# Side-chain replacements in a minibinder against an Ignicoccus DUF211 protein

The target was the DUF211 domain-containing protein from Ignicoccus.

Target sequence: MGKIKRLLLDTLKPLKGLSIIDIAKEIVDMEGLGRVTIKVDEMDVETVTLSIIVEGDDIDFEKLKAALEERGVVIHSIDEVTAEKE

Starting binder sequence: RFKKREFTEDDFQRIYRFAQLRVAGASPYKKQRYLERLRTLIAFAYKLSPEQVALVDAMLAELAAQ

All structures and binding effects described here were computed, not measured.

## Variant 1: R33Y

Arg33, in the binder's second helix, formed a salt bridge with the target's Glu42. When placed in the starting design, which served as the first template, R33Y left predicted binding about where it was.

The tyrosine only grazed the target's Glu42 and Thr49. Losing the salt bridge cost little, which suggested that this charge pair was not a main support of the interface. The template stayed unchanged.

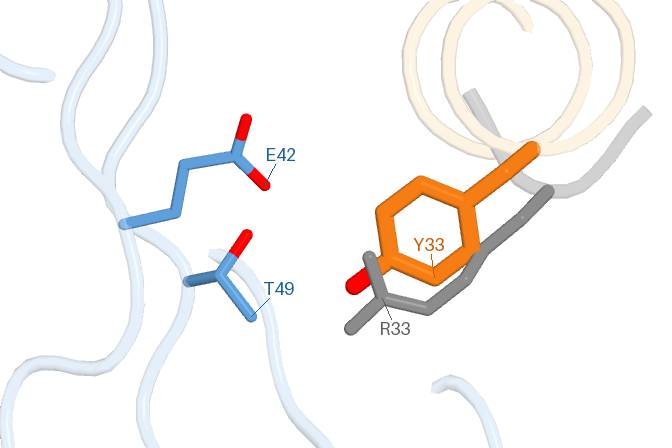
R33Y is shown with the old side chain in gray, the new one in orange, and the target's Glu42 and Thr49 in blue. Dashes in these pictures mark polar contacts in a single prediction; the text goes by what most predictions agree on, which may be fewer bonds.

## Variant 2: R37M

One helical turn along, the binder's Arg37 paired with the target's Asp10 and rested against its Leu12. For R37M, the computed binding verdict was strongly unfavorable.

The complex could not be modelled reliably, so the methionine's contacts were unknown. Methionine can mimic the nonpolar stem of arginine but not its charged tip, making the loss of the Asp10 pairing a likely cause. Arg37 was kept.

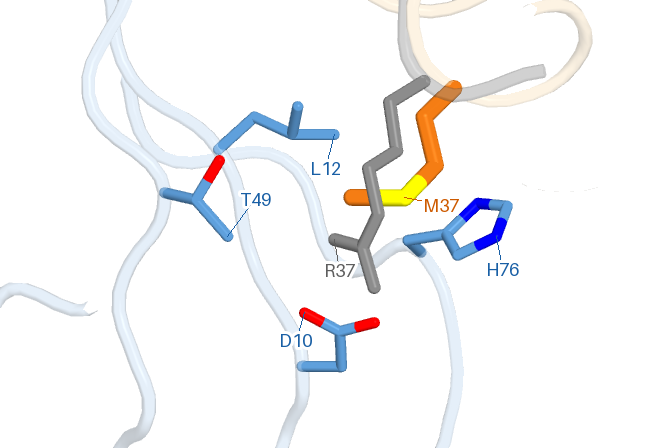
R37M is shown beside the target's Asp10, Leu12, Thr49 and His76.

## Variant 3: I15T

Ile15, in the binder's first helix, lay against the target's Glu46. With I15T, the binder was predicted to grip the target about the same.

The smaller, more polar threonine made no lasting contact, and the binder's Thr40 also stopped packing against the target's His76. Neither contact appeared essential, and the replacement was not carried forward.

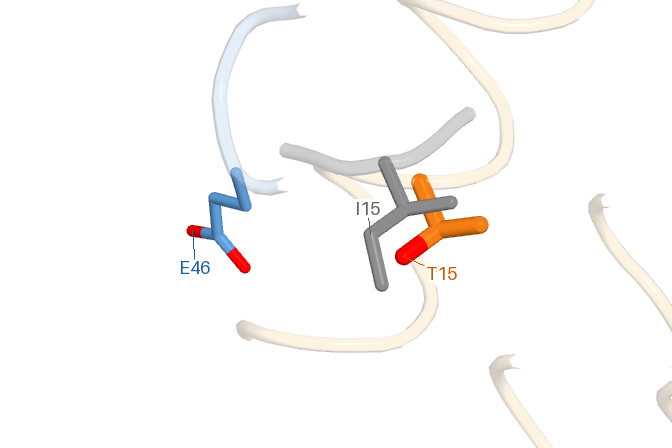
I15T is shown near the target's Glu46.

## Variant 4: F18R

The ring of Phe18, also in the binder's first helix, leaned on Asp44 and Val45 in a target loop. Relative to the template, F18R was predicted to render the binder about equally potent at binding.

Arg18 lay along the target's Val45 and Glu46 and formed a salt bridge with the latter. Elsewhere, binder Thr40 gained a hydrogen bond to target His76, while binder Leu41 lost touch with target Pro14. The gains and losses may have offset each other, and the template retained Phe18.

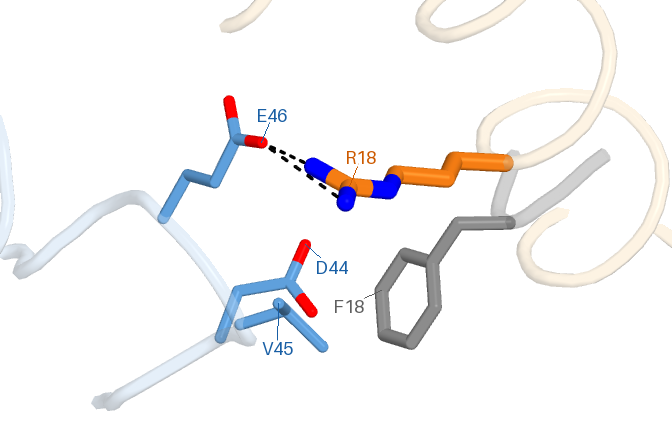
F18R is shown with the target's Asp44, Val45 and Glu46.

## Variant 5: F44M

Phe44, in the binder's second helix, sat on a patch formed by the target's Glu69, Gly72, Val73 and Val74. Judged against the template, the F44M variant's predicted hold on the target was far looser.

No dependable bound structure emerged. Since methionine is also hydrophobic, the patch probably needed more than nonpolar character: a flat, rigid ring can cover the backbone around a glycine in a way that a flexible chain cannot. The replacement was dropped.

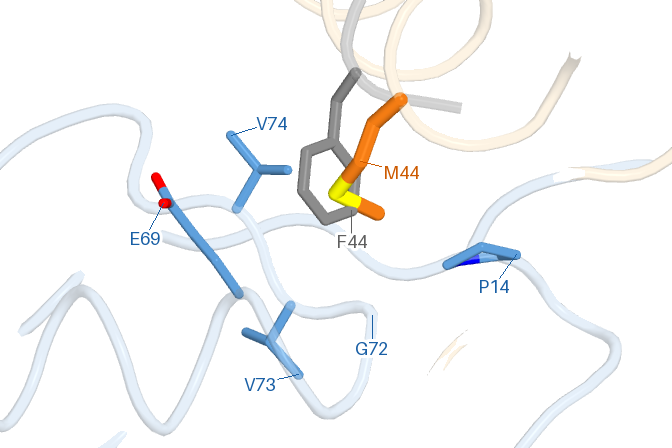
F44M is shown with the target's Pro14, Glu69, Gly72, Val73 and Val74.

## Variant 6: R14Q+R37F

Arg14, in the binder's first helix, formed a salt bridge with target Glu46, while Arg37 paired with target Asp10 and touched Leu12. As far as modelled binding went, R14Q+R37F was highly detrimental.

The binder's placement was too uncertain to assign contacts. Both replacements removed a positive charge that had faced an acidic side chain, and their effects could not be separated, although R37M had suggested that losing Arg37 could be enough. The template kept both arginines.

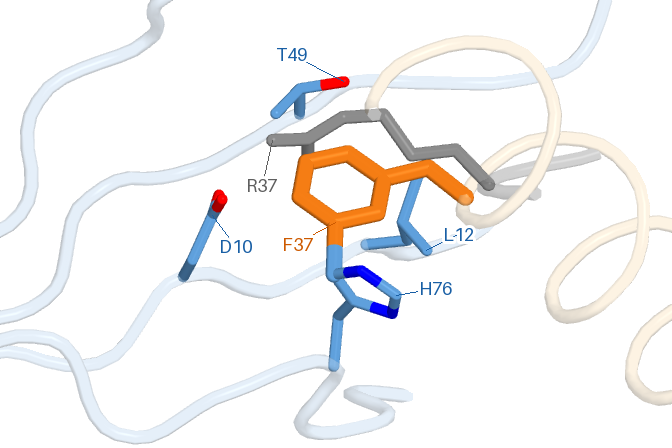
R37F is shown beside the target's Asp10, Leu12, Thr49 and His76.

## Variant 7: F18Y+Y34G

The binder's Phe18 rested on the target's Asp44 and Val45, and Tyr34, in its second helix, just brushed that same aspartate. Placed in the template, F18Y+Y34G left computed binding essentially where it was.

Tyr18 preserved the ring's packing and added a hydrogen bond to Asp44, while Gly34 made no persistent contact. Either both changes mattered little, or the new bond offset the cost of glycine, which tends to destabilize helices. Neither was adopted.

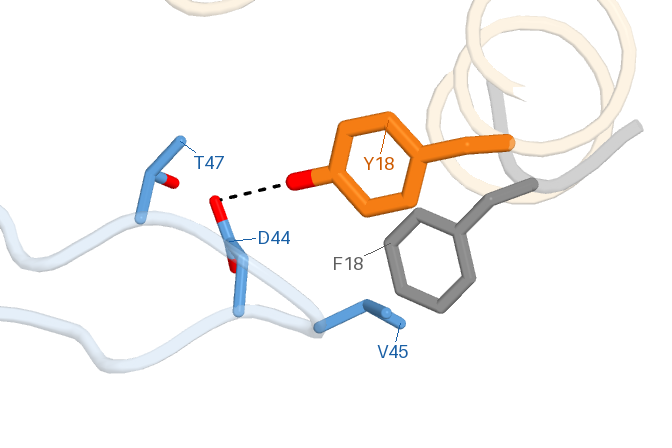
F18Y is shown with the target's Asp44, Val45 and Thr47.

## Variant 8: R14H+R22Q

From the binder's first helix, Arg14 and Arg22 formed salt bridges with the target's Glu46 and Asp44, respectively. The predicted binding verdict on R14H+R22Q was unfavorable.

The variant gave no trustworthy model of the complex. Histidine is mostly uncharged at neutral pH and glutamine carries no charge, so the pair plausibly weakened attraction to the target's acidic loop. Neither replacement could be blamed alone, and both were set aside.

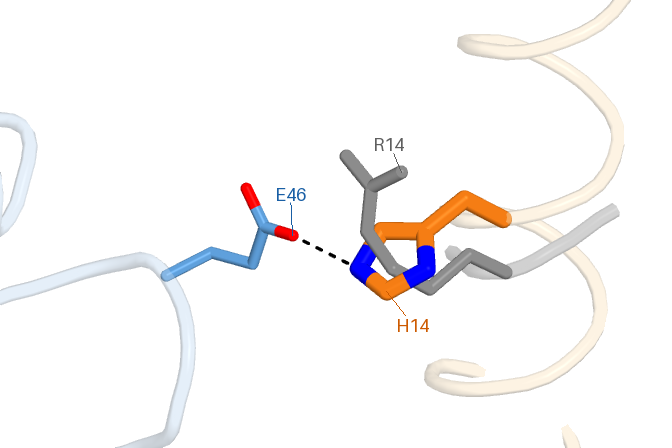
R14H is shown next to the target's Glu46.

## Variant 9: L38R

Leu38, in the binder's second helix, had no consistent contact with the target. With L38R, the binder was predicted to grip the target better.

The longer arginine reached the target's Asp44 to form a salt bridge and hydrogen-bonded to its Thr47. Binder Thr40 also gained a hydrogen bond to target His76, and binder Leu41 lost contact with target Pro14. Those same side effects had accompanied the neutral F18R, so the gain more likely came from the polar contacts of Arg38 itself. This variant became the template.

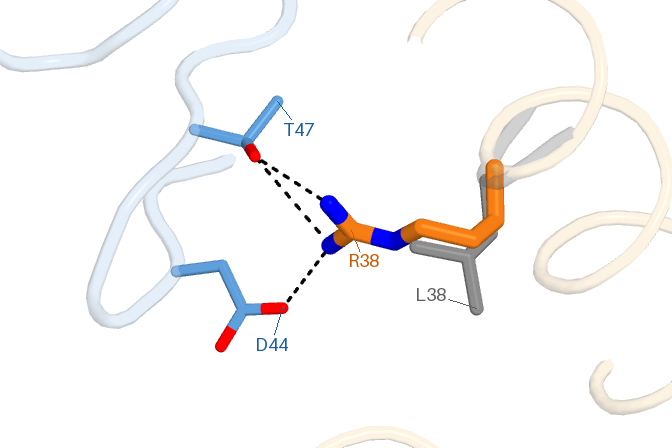
L38R is shown with the target's Asp44 and Thr47.

## Variant 10: R38K+F44M

The binder's new Arg38 engaged target Asp44 and Thr47, while its Phe44 covered target Glu69 and Gly72 through Val74. Relative to the template, R38K+F44M was expected to render the binder much less potent at binding.

No bound arrangement could be assigned with confidence. F44M had already been very damaging alone and could account for the result, so whether lysine could stand in for Arg38 remained open. The template was unchanged.

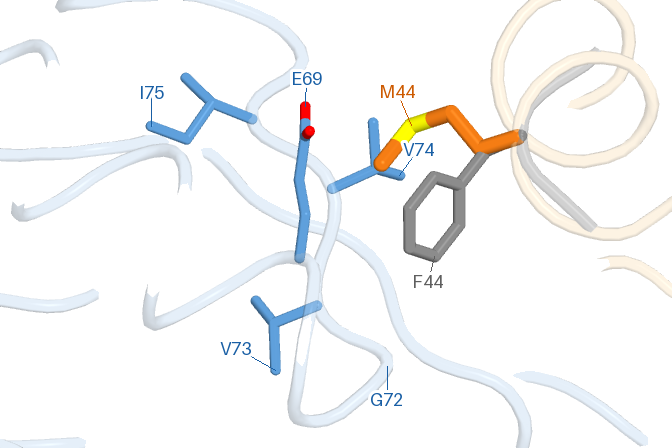
F44M is shown with the variant laid onto the earlier design's pose, beside the target's Glu69, Gly72, Val73, Val74 and Ile75.

## Variant 11: R1L+L41Y

Arg1, in the binder's N-terminal loop, paired with target Glu26 but also lay near the like charge of target Arg71. Leu41, in the second helix, touched the target's Leu12 and Thr47. Judged against the template, the R1L+L41Y variant's modelled hold was far firmer.

Leu1 settled against the target's Glu70. Tyr41 kept the contacts with Leu12 and Thr47 and extended to the target's Lys13 and Pro14, while binder Thr40 lost contact with Leu12. Relief of charge repulsion at the terminus and broader coverage by the aromatic ring were both plausible contributors, but neither replacement was tried alone. Both entered the template.

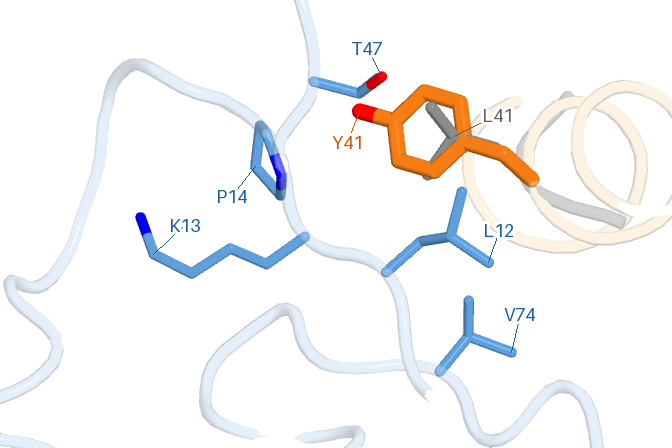
L41Y is shown among the target's Leu12, Lys13, Pro14, Thr47 and Val74.

## Variant 12: F44M

In the updated template, the binder's Phe44 still lay over the target's Glu69, Gly72, Val73 and Val74. As far as predicted binding went, F44M was severely detrimental.

Once again, the binder could not be placed reliably. The gains made elsewhere apparently did not make up for the missing ring, and Phe44 stayed.

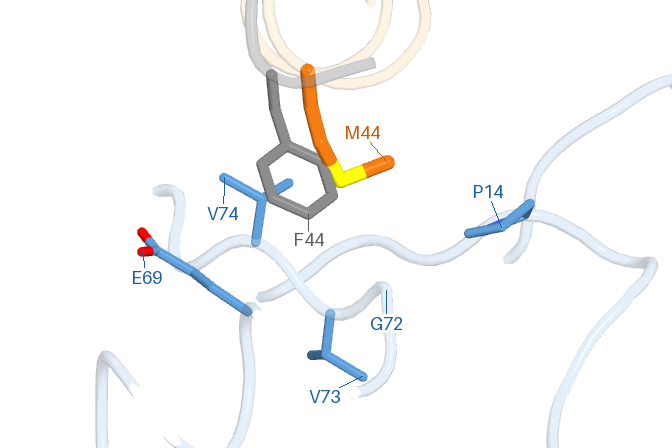
F44M is shown near the target's Pro14, Glu69, Gly72, Val73 and Val74.

## Variant 13: R22Q+E36F

The binder's Arg22 formed a salt bridge with target Asp44, and Glu36, in its second helix, made only glancing contact with target His76. When placed in the template, R22Q+E36F shifted computed binding sharply for the worse.

Gln22 had no stable partner on the target, while Phe36 packed against His76. The lost salt bridge was a reasonable suspect, since the earlier variant containing R22Q had also fared worse. However, R22Q was never isolated, and the bulky phenylalanine may have carried its own cost. Both replacements were discarded.

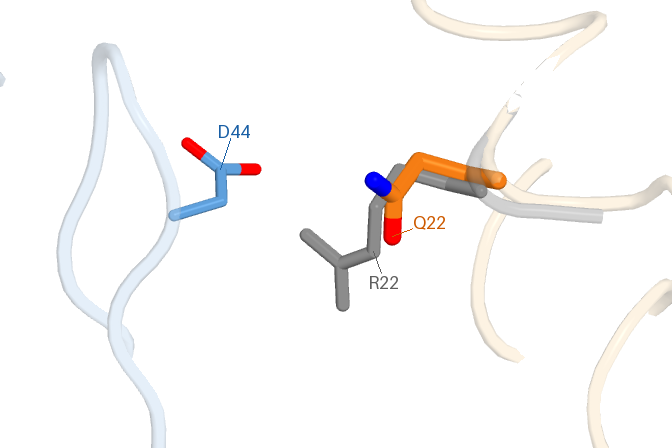
R22Q is shown with the target's Asp44.

## Variant 14: F2M

Phe2, in the binder's N-terminal loop, rested on target Gly72 and shared a backbone-to-backbone hydrogen bond with target Glu70. For F2M, the modelled binding verdict was unfavorable.

Met2 still touched Gly72, but the backbone bond was gone, and a new contact between binder Arg37 and target Thr49 did not compensate. The ring may have held the loop in position for that bond, as side chains often influence what the backbone can do. Phe2 was retained.

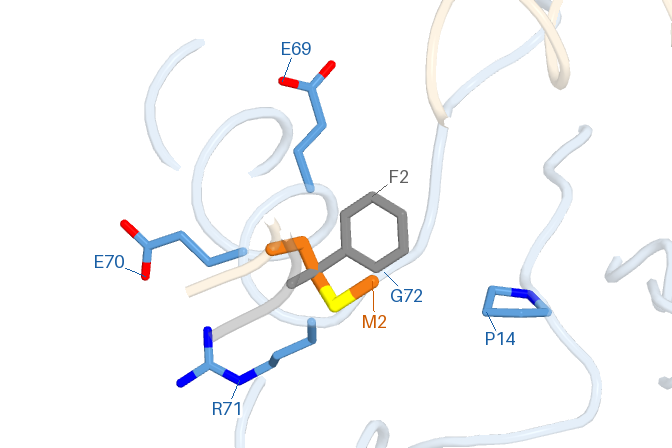
F2M is shown with the target's Pro14, Glu69, Glu70, Arg71 and Gly72.

## Variant 15: F18N

By this stage, the binder's Phe18 packed only against the target's Val45. With F18N, the binder's predicted grip on the target improved.

Asn18 merely skimmed the target's Val45 and Glu46, so the contacts did not explain the gain. A small polar residue may have suited this acidic loop better than bulky phenylalanine, arginine or tyrosine, although the latter two had been tried in an earlier template. F18N was carried forward.

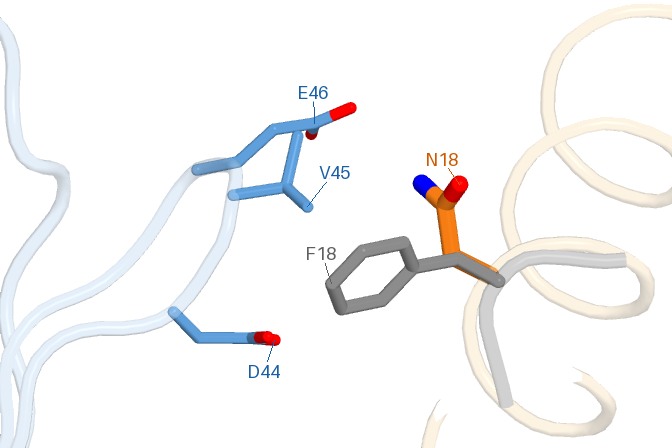
F18N is shown beside the target's Asp44, Val45 and Glu46.

## Variant 16: K31R

Lys31, in the binder's second helix, made no sustained contact with the target. Relative to the template, K31R was computed to leave the binder about equally potent at binding.

Arg31 found no partner either. Exchanging one positive side chain for another outside the contact area presumably changed little, and the template kept Lys31.

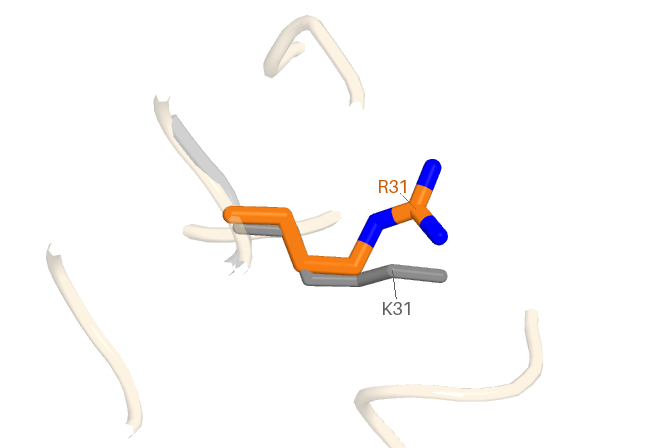
K31R is shown with no target residue close enough to be drawn.

## Variant 17: F44Q

The binder's Phe44 remained seated on the target's Glu69, Gly72, Val73 and Val74. Judged against the template, the F44Q variant's predicted hold was much looser.

The modelled complex was too uncertain to show where glutamine lay. A polar flexible chain had now failed just as a nonpolar one had, supporting the inference that this patch favored a broad, flat ring. The replacement was rejected.

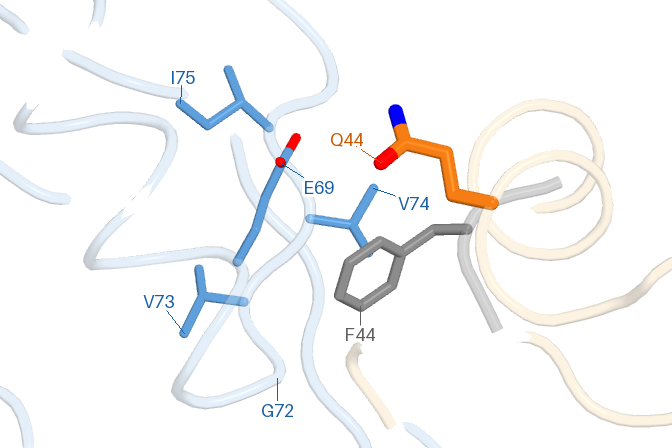
F44Q is shown with the target's Glu69, Gly72, Val73, Val74 and Ile75.

## The final design: R1L+F18N+L38R+L41Y

The best design overall was variant 15, which carried R1L+F18N+L38R+L41Y. It was predicted to bind far better than the starting design, and its interface was modelled with confidence.

Final binder sequence: LFKKREFTEDDFQRIYRNAQLRVAGASPYKKQRYLERRRTYIAFAYKLSPEQVALVDAMLAELAAQ

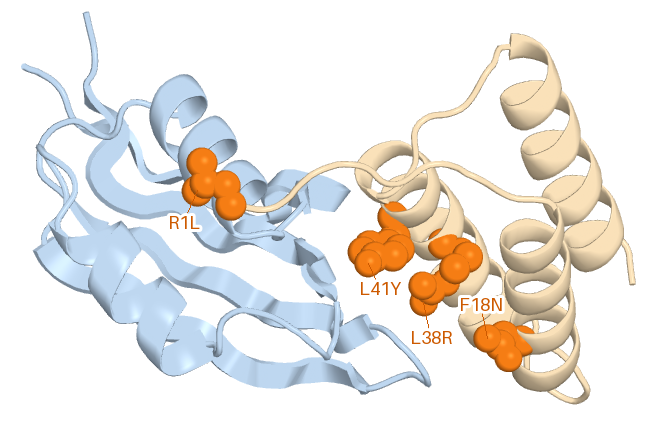
The whole final complex is shown with the target in pale blue, the binder in pale orange, and the side chains that differ from the start as orange spheres.

## What this target wants from a binder

The predictions favored aromatic rings on the target surface around Pro14 and Gly72 through Val74. The clearest case was the binder's Phe44, where methionine and glutamine both brought large losses. Phenylalanine also outperformed methionine at binder position 2. Tyrosine at position 41, spread across target Leu12, Lys13, Pro14 and Thr47, was strongly favored together with leucine at position 1, which removed a positive charge near target Arg71.

They also favored arginines aimed at the target's acidic residues. Binder Arg37, paired with target Asp10, and binder Arg38, reaching target Asp44 and Thr47, were each supported by a single replacement. The binder's Arg14 and Arg22, facing target Glu46 and Asp44, appeared worth keeping, though that evidence came only from paired replacements.

Other positions were more forgiving: replacements at binder positions 15, 31 and 33 made little difference, and position 18 did best with a small, polar asparagine despite its faint contacts. On these predictions, the changes to avoid were trading the rings at positions 2 and 44 for flexible chains and removing the positive charges that faced the target's Asp10, Asp44 and Glu46.